# Fitting a minibinder to a strand of Protein yippee-like

The surface of Protein yippee-like covered by this 87-residue minibinder centers on a strand whose backbone is available for hydrogen bonding. Charged side chains lead into a run of leucines, with a tryptophan and a small polar loop nearby. Every structure and effect described here comes from computational prediction, and none is measured.

Target sequence: LVCLPTFHSYLPRSHRTYSCVHCRAHLARHEELISKSFQGSHGRAYLFNSVVNVGCGPAEQRLLLTGLHSVADIFCESCKTTLGWKYEQAFESSQKYKEGKFIIEMSHMVKENGWD

Starting binder sequence: GINFPGGYASEENIQKIVKEVEKKSPIVAALILRLLRMFRKSAPLKLDTIRFDKNLNAFIVHTILDGEPLELIADIDKKQIRIKKLN

Predicted starting complex, target first:
């Protein structure tokens, strides 16, 4: 079975996955989820160890409740909608576990494949 | 909005910014206070303006840090401050 998509990468159909709400590009496997306890602009956000089909904007410094971070906004590479951000650097030692990880806001994704 | 024409960031002027932000969020006010004090310790800091942007639900603070104009976006909903260069 072959799909003819506009995406750069695909996730296996048997895995629980998340896709872009706008264009249905595959974004992440559920197995890559680290935490559901983050907050985005309009609700909860999920922290993922890795994502696919995501582009990064320029890094900028932000002072968060947890301290100074360098982050880059991320967007769906297919449709360019904003998804969340990538933690480039955390300046507090207790926050270093976030470095290189991705936040996707729940409002920008849908569950797809494998959720039954 | 409030203007701070040309002056260095005195504690009094920093507190004026903090009081404006506190009207919307004590949490974000604590963040902006922490940031402005960190800036002042690191380099000469001048304050320019503060205004509230209803569309962003955020205070926009323009400063000059060591001659570099910065835009600080104190976001009430996200409880964060974005630090942007204005060049």
């Amino acid at each position: 079975l072959v799909c003819l998509p506009t995406f750069h990468s695909y996730l296996p159909r048997s895995h629980r996955t998340y896709s872009c709400v706008h264009c249905r590009a595959h974004l992440a496997r559920h197995e890559e989820l680290i935490s559901k306890s983050f907050q985005g602009s309009h609700g909860r956000a999920y922290l993922f160890n890795s994502v696919v089909n995501v582009g990064c904007g320029p890094a900028e410094q932000r002072l968060l409740l947890t301290g100074l971070h360098s982050v880059a906004d991320i967007f769906c590479e297919s449709c360019k909608t904003t998804l969340g951000w990538k933690y480039e650097q955390a300046f507090e030692s207790s926050q270093k576990y976030k470095e290189g990880k991705f936040i996707i806001e729940m409002s920008h994704m849908v569950k797809e494949n494998g959720w039954d | 909005g409030i203007n701070f024409p040309g002056g260095y960031a005195s504690e009094e002027n920093i507190q004026k910014i903090v009081k404006e932000v506190e009207k919307k969020s004590p949490i974000v006010a604590a963040l902006i206070l922490r940031l402005l004090r960190m800036f002042r310790k690191s380099a000469p800091l001048k304050l320019d303006t503060i205004r509230f942007d209803k569309n962003l639900n955020a205070f926009i603070v323009h400063t000059i840090l060591d001659g570099e104009p910065l835009e600080l976006i104190a976001d009430i909903d996200k409880k964060q401050i974005r630090i942007k260069k204005l060049n």

At the outset, binder strand residues I81 and I83 form backbone hydrogen bonds with target L63 and Q61. Between them, R82 makes a salt bridge to target E60 while lying near the like-charged R62. A binder helix sets L31, R34, L35 and M38 against target L63, and binder loop residues K78, K79 and Q80 meet target S41, L65 and L64, respectively. Each design is compared with its parent, the best sequence up to that point.

## Design 1: Y8P+K78A

Introduced into the starting binder, Y8P+K78A produces a predicted gain in binding. Binder loop position 8 has no stable target contact with either residue. At position 78, lysine rests on target S41, whereas alanine meets both G40 and S41, perhaps because a methyl group lets the loops approach closely. Binder M38 loses its contact with target L63. Neither substitution can be credited alone, and both are carried forward.

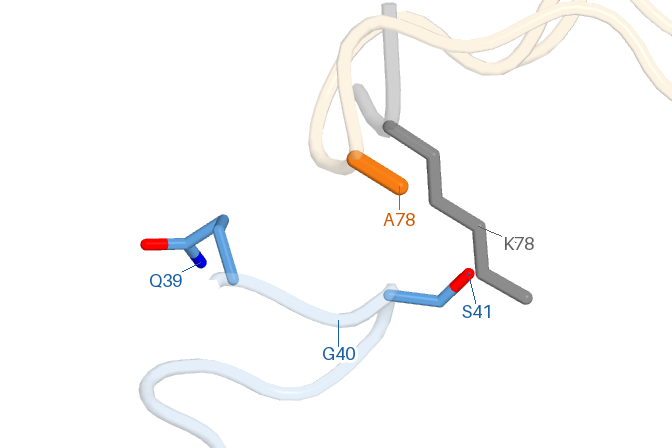
K78A beside target Q39, G40 and S41, with the old side chain gray, the new one orange and target residues blue. Here and below, any dashes link polar atoms that lie close in one sampled model; the text follows the consensus of the predictions, so the two can differ.

## Design 2: Q80L

The predicted grip of the Q80L variant loosens sharply. The parent's loop glutamine lies against target L64, but the variant cannot be placed reliably on the target. Leucine would seem a natural partner for another leucine, and the contacts do not explain the loss.

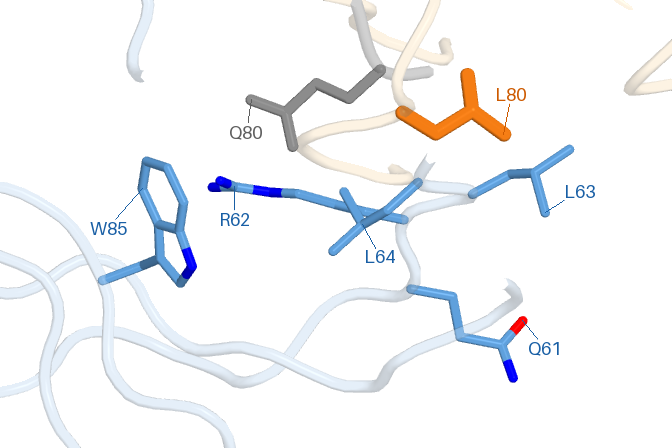
Q80L laid onto the parent's pose, near target R62, L64 and W85.

## Design 3: Q80P

Q80P is a large regression from the parent in computed binding. No dependable arrangement emerges to show what replaces the glutamine's contact with target L64. Proline removes a backbone NH and restricts the chain just before the pairing strand, which may disturb its alignment.

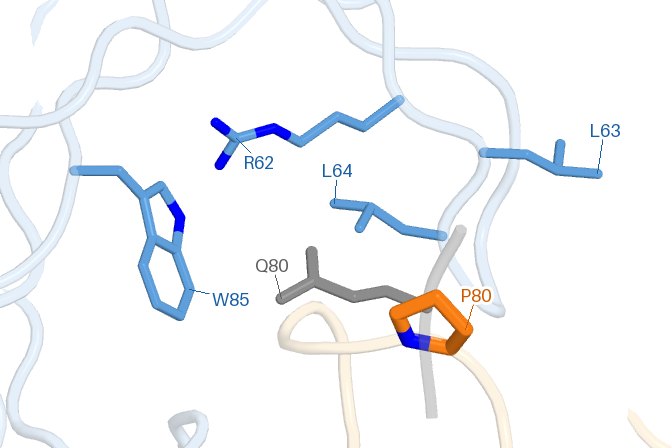
Q80P with target R62, L63, L64 and W85.

## Design 4: I83H

Placed in the parent, I83H produces a large loss in predicted binding. The strand isoleucine both touches target Q61 and pairs with its backbone, while the variant's position is uncertain. Histidine is more polar and lacks the β-branching that favors strands, so it may support this pairing poorly.

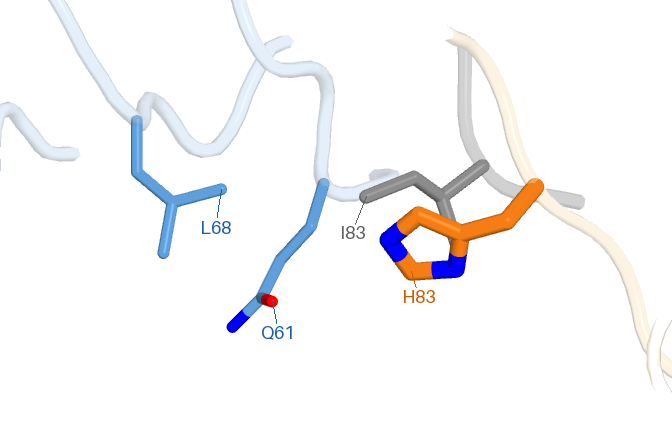
I83H with target Q61 and L68.

## Design 5: K46H+Q80F

The modelled hold of the K46H+Q80F variant weakens greatly. Binder strand position 46 makes no lasting target contact before or after. F80 keeps the glutamine's contact with target L64 and also reaches R62 and W85. Broader contact thus does not guarantee a better design, although the loss cannot be assigned to either substitution.

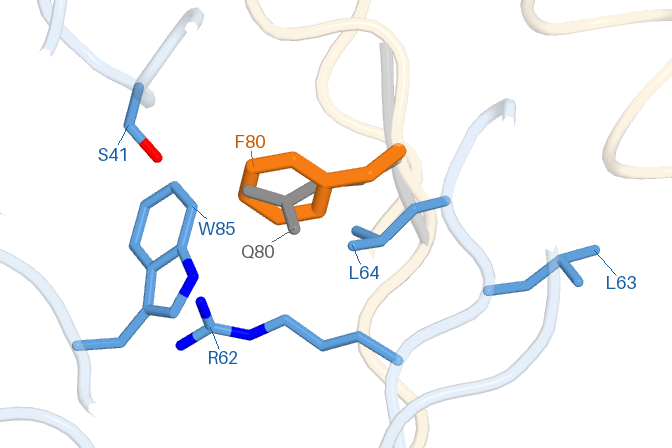
Q80F with target S41, R62, L63, L64 and W85.

## Design 6: A78I

A78I is a step back from the parent in predicted binding. Isoleucine meets the same target residues as alanine, G40 and S41. Its branched bulk finds no new partner and probably suits this small, polar stretch of loop less well.

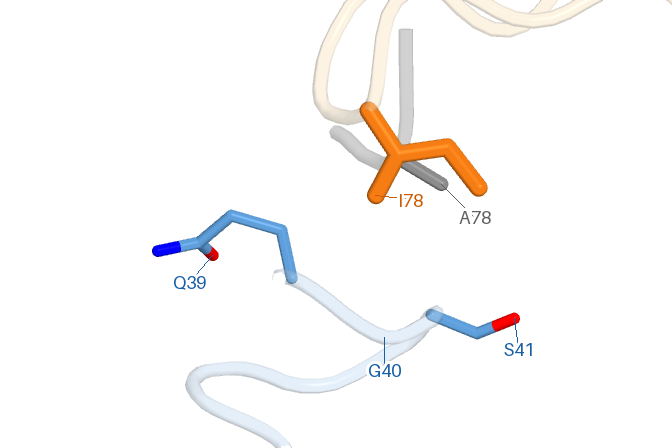
A78I with target Q39, G40 and S41.

## Design 7: Q80I

In the parent, Q80I produces a steep fall in expected binding. The glutamine's contact with target L64 gives way to a poorly defined complex, leaving the cause unclear. This parent has accepted no nonpolar replacement tried at position 80.

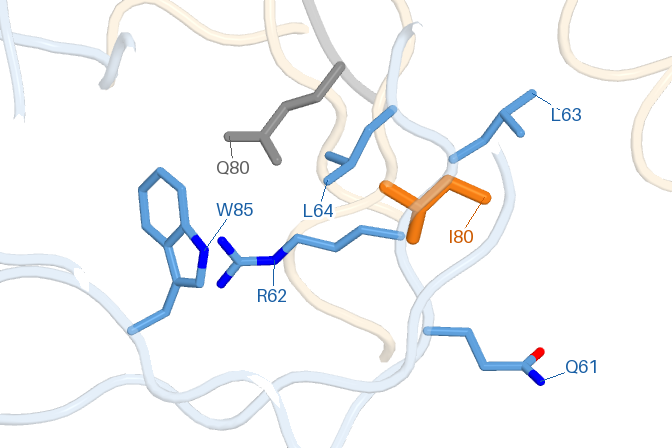
Q80I laid onto the parent's pose, near target R62, L64 and W85.

## Design 8: K79P

The predicted grip of the K79P variant tightens. Proline lies against target L65, as lysine does, and binder R34 gains a salt bridge to target E92. The ring offers the leucine a compact nonpolar surface and may hold the binder loop in a favorable shape. K79P is carried forward.

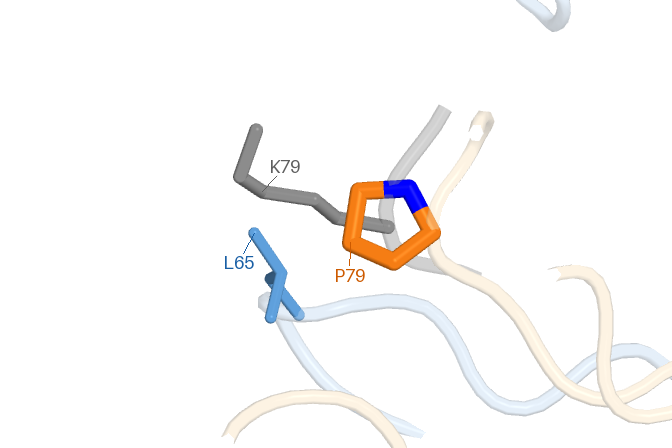
K79P with target L65.

## Design 9: A78I

On the parent containing P79, A78I is a regression in computed binding. Alanine only grazes target Q39, G40 and S41, whereas isoleucine rests against S41. A loss in two backgrounds suggests that small size matters more here than firmer contact.

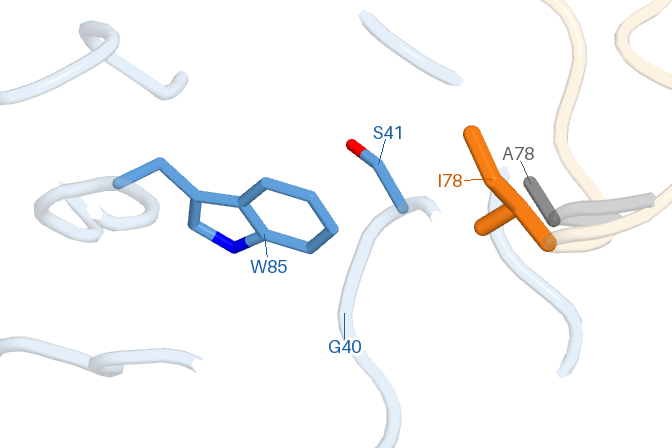
A78I with target G40, S41 and W85.

## Design 10: I81D

Introduced into the parent, I81D produces a large predicted loss in binding. The strand isoleucine pairs with the backbone of target L63 and nestles against that residue, while the variant has no reliable placement. Aspartate is a poor strand former, and its charge is probably costly to bury near leucine.

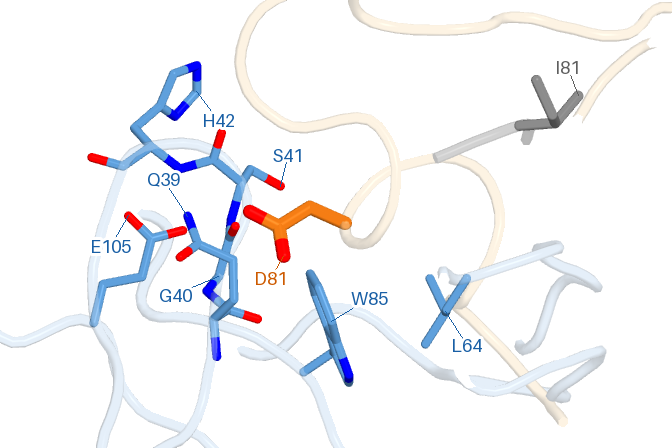
I81D laid onto the parent's pose, near target S41, H42, L64 and W85.

## Design 11: Q80L

With P79 present, the modelled grip of the Q80L variant tightens. Leucine retains the glutamine's contact with target L64 and adds W85, spanning two hydrophobic side chains. Binder P79 now touches target Q39, and hydrogen bonds form from binder D75 to target H42 and from binder R34 to the backbone of target L65. The R34 salt bridge and the packing of binder I81 against target L63 are lost.

The same substitution fares very poorly in design 2, whose parent differs only at position 79. Proline plausibly shapes the loop so that leucine can use this patch. Q80L is carried forward.

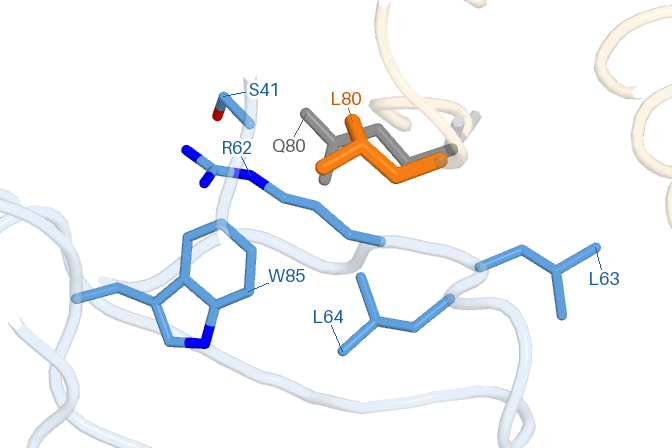
Q80L with target S41, R62, L63, L64 and W85.

## Design 12: I64K

I64K represents essentially no change from the parent in predicted binding. Neither residue at this binder strand position steadily touches the target. Elsewhere, binder A78 gains a backbone hydrogen bond to target Q39 and binder L80 reaches target R62, while the newly acquired contacts of binder R34, D75 and P79 disappear. These shifts may offset one another or matter little. The parent is retained.

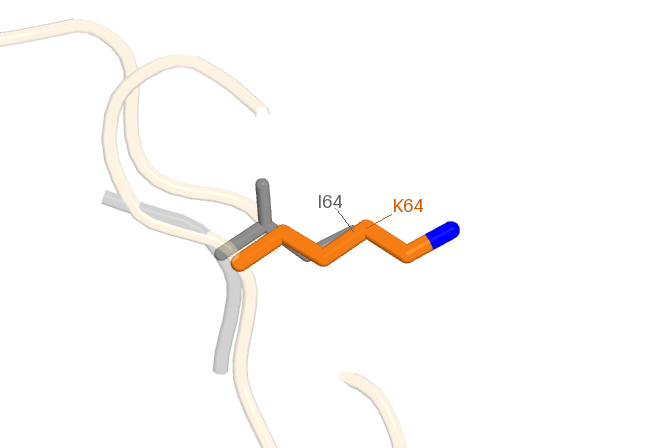
I64K, with no target residue close enough to be drawn.

## Design 13: D75G+A78T

Together, D75G+A78T produce a large loss in computed binding. Glycine removes the hydrogen bond from binder strand position 75 to target H42. T78 keeps the alanine's contact with target S41 and adds a hydrogen bond to its backbone, while binder R82 loses its packing against target E60. Glycine may destabilize the strand, or threonine may be too bulky, but the effects cannot be separated.

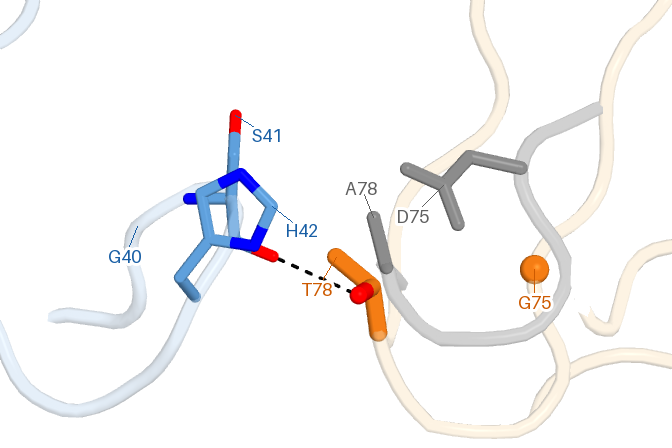
D75G+A78T with target G40, S41 and H42.

## Design 14: D75A+I81M

The expected hold of the D75A+I81M variant slackens greatly. In the parent, these positions hydrogen bond to target H42 and the L63 backbone; the variant yields no trustworthy complex. Alanine cannot make the side-chain bond, and flexible methionine may brace the strand less well than isoleucine. Either or both could be responsible.

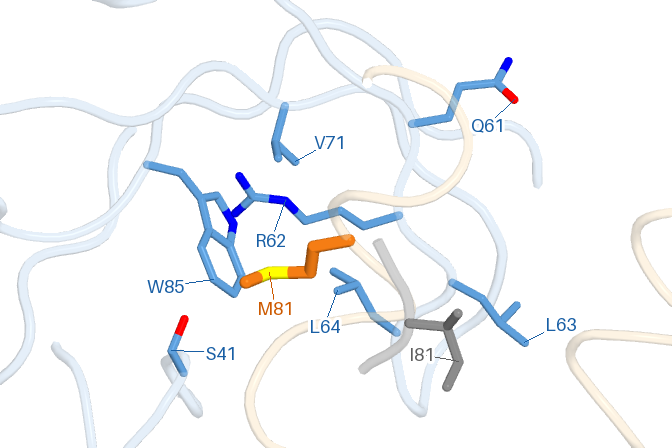
I81M laid onto the parent's pose, near target L63, L64, V71 and W85.

## Design 15: K41R

K41R is about level with the parent in predicted binding. Both side chains at this binder helix position are positively charged, and neither maintains a target contact, which fits the neutral result. The substitution is not kept.

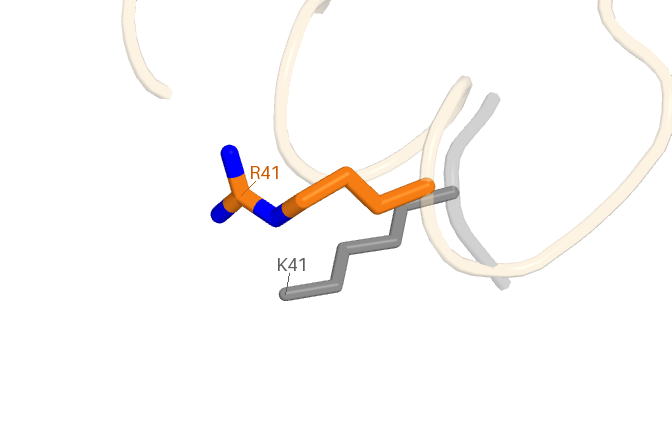
K41R, with no target residue close enough to be drawn.

## Design 16: R34H+I83Q

Introduced into the parent, R34H+I83Q produces a large drop in modelled binding. The parent's helix residue R34 lies on target L63 and hydrogen bonds to the L65 backbone, while its strand residue I83 pairs with target Q61 and touches R62. The variant's placement is unresolved. Histidine lacks arginine's reach, and glutamine makes position 83 polar, as in design 4, but neither explanation is tested separately here.

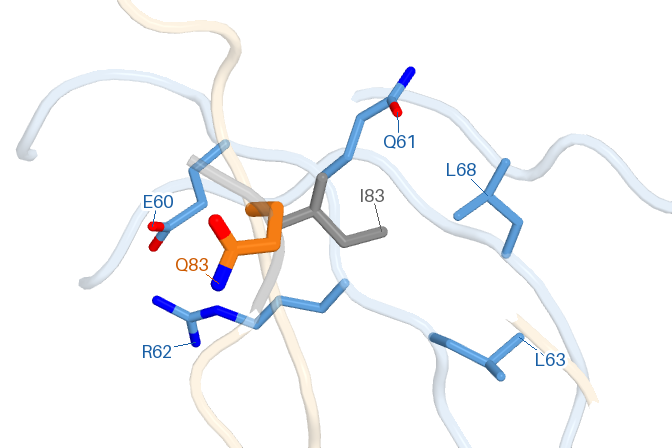
I83Q laid onto the parent's pose, near target E60, Q61, R62, L63 and L68.

## What the target asks of a binder

The best overall is design 11, which carries Y8P+K78A+K79P+Q80L. Its interface is modelled with confidence, and its predicted binding is far better than that of the starting binder.

Final binder sequence: GINFPGGPASEENIQKIVKEVEKKSPIVAALILRLLRMFRKSAPLKLDTIRFDKNLNAFIVHTILDGEPLELIADIDAPLIRIKKLN

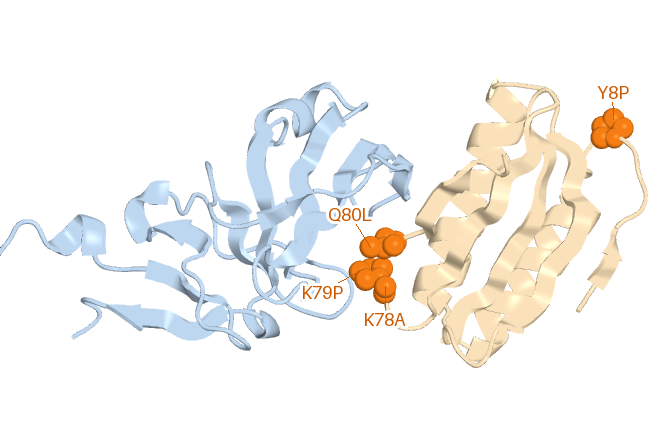
The final complex, with the target pale blue, the binder pale orange and side chains that differ from the start as orange spheres.

The predictions favor a binder strand that pairs with target Q61 and L63, with isoleucine at binder positions 81 and 83 and R82 facing target E60. Helix residues L31, R34 and L35 of the binder cover target L63, although none is varied alone. In the binder loop, they favor a small alanine at 78 against target S41, a rigid proline at 79 against L65, and a hydrophobic leucine at 80 against L64 and W85.

The predictions disfavor extra bulk at 78, negative charge at 81, polar replacements at 83, and both paired substitutions that remove D75. They also disfavor the nonpolar residues tried at 80 while lysine occupies 79. Leucine helps only once the proline is present, so these two neighbors are best chosen together.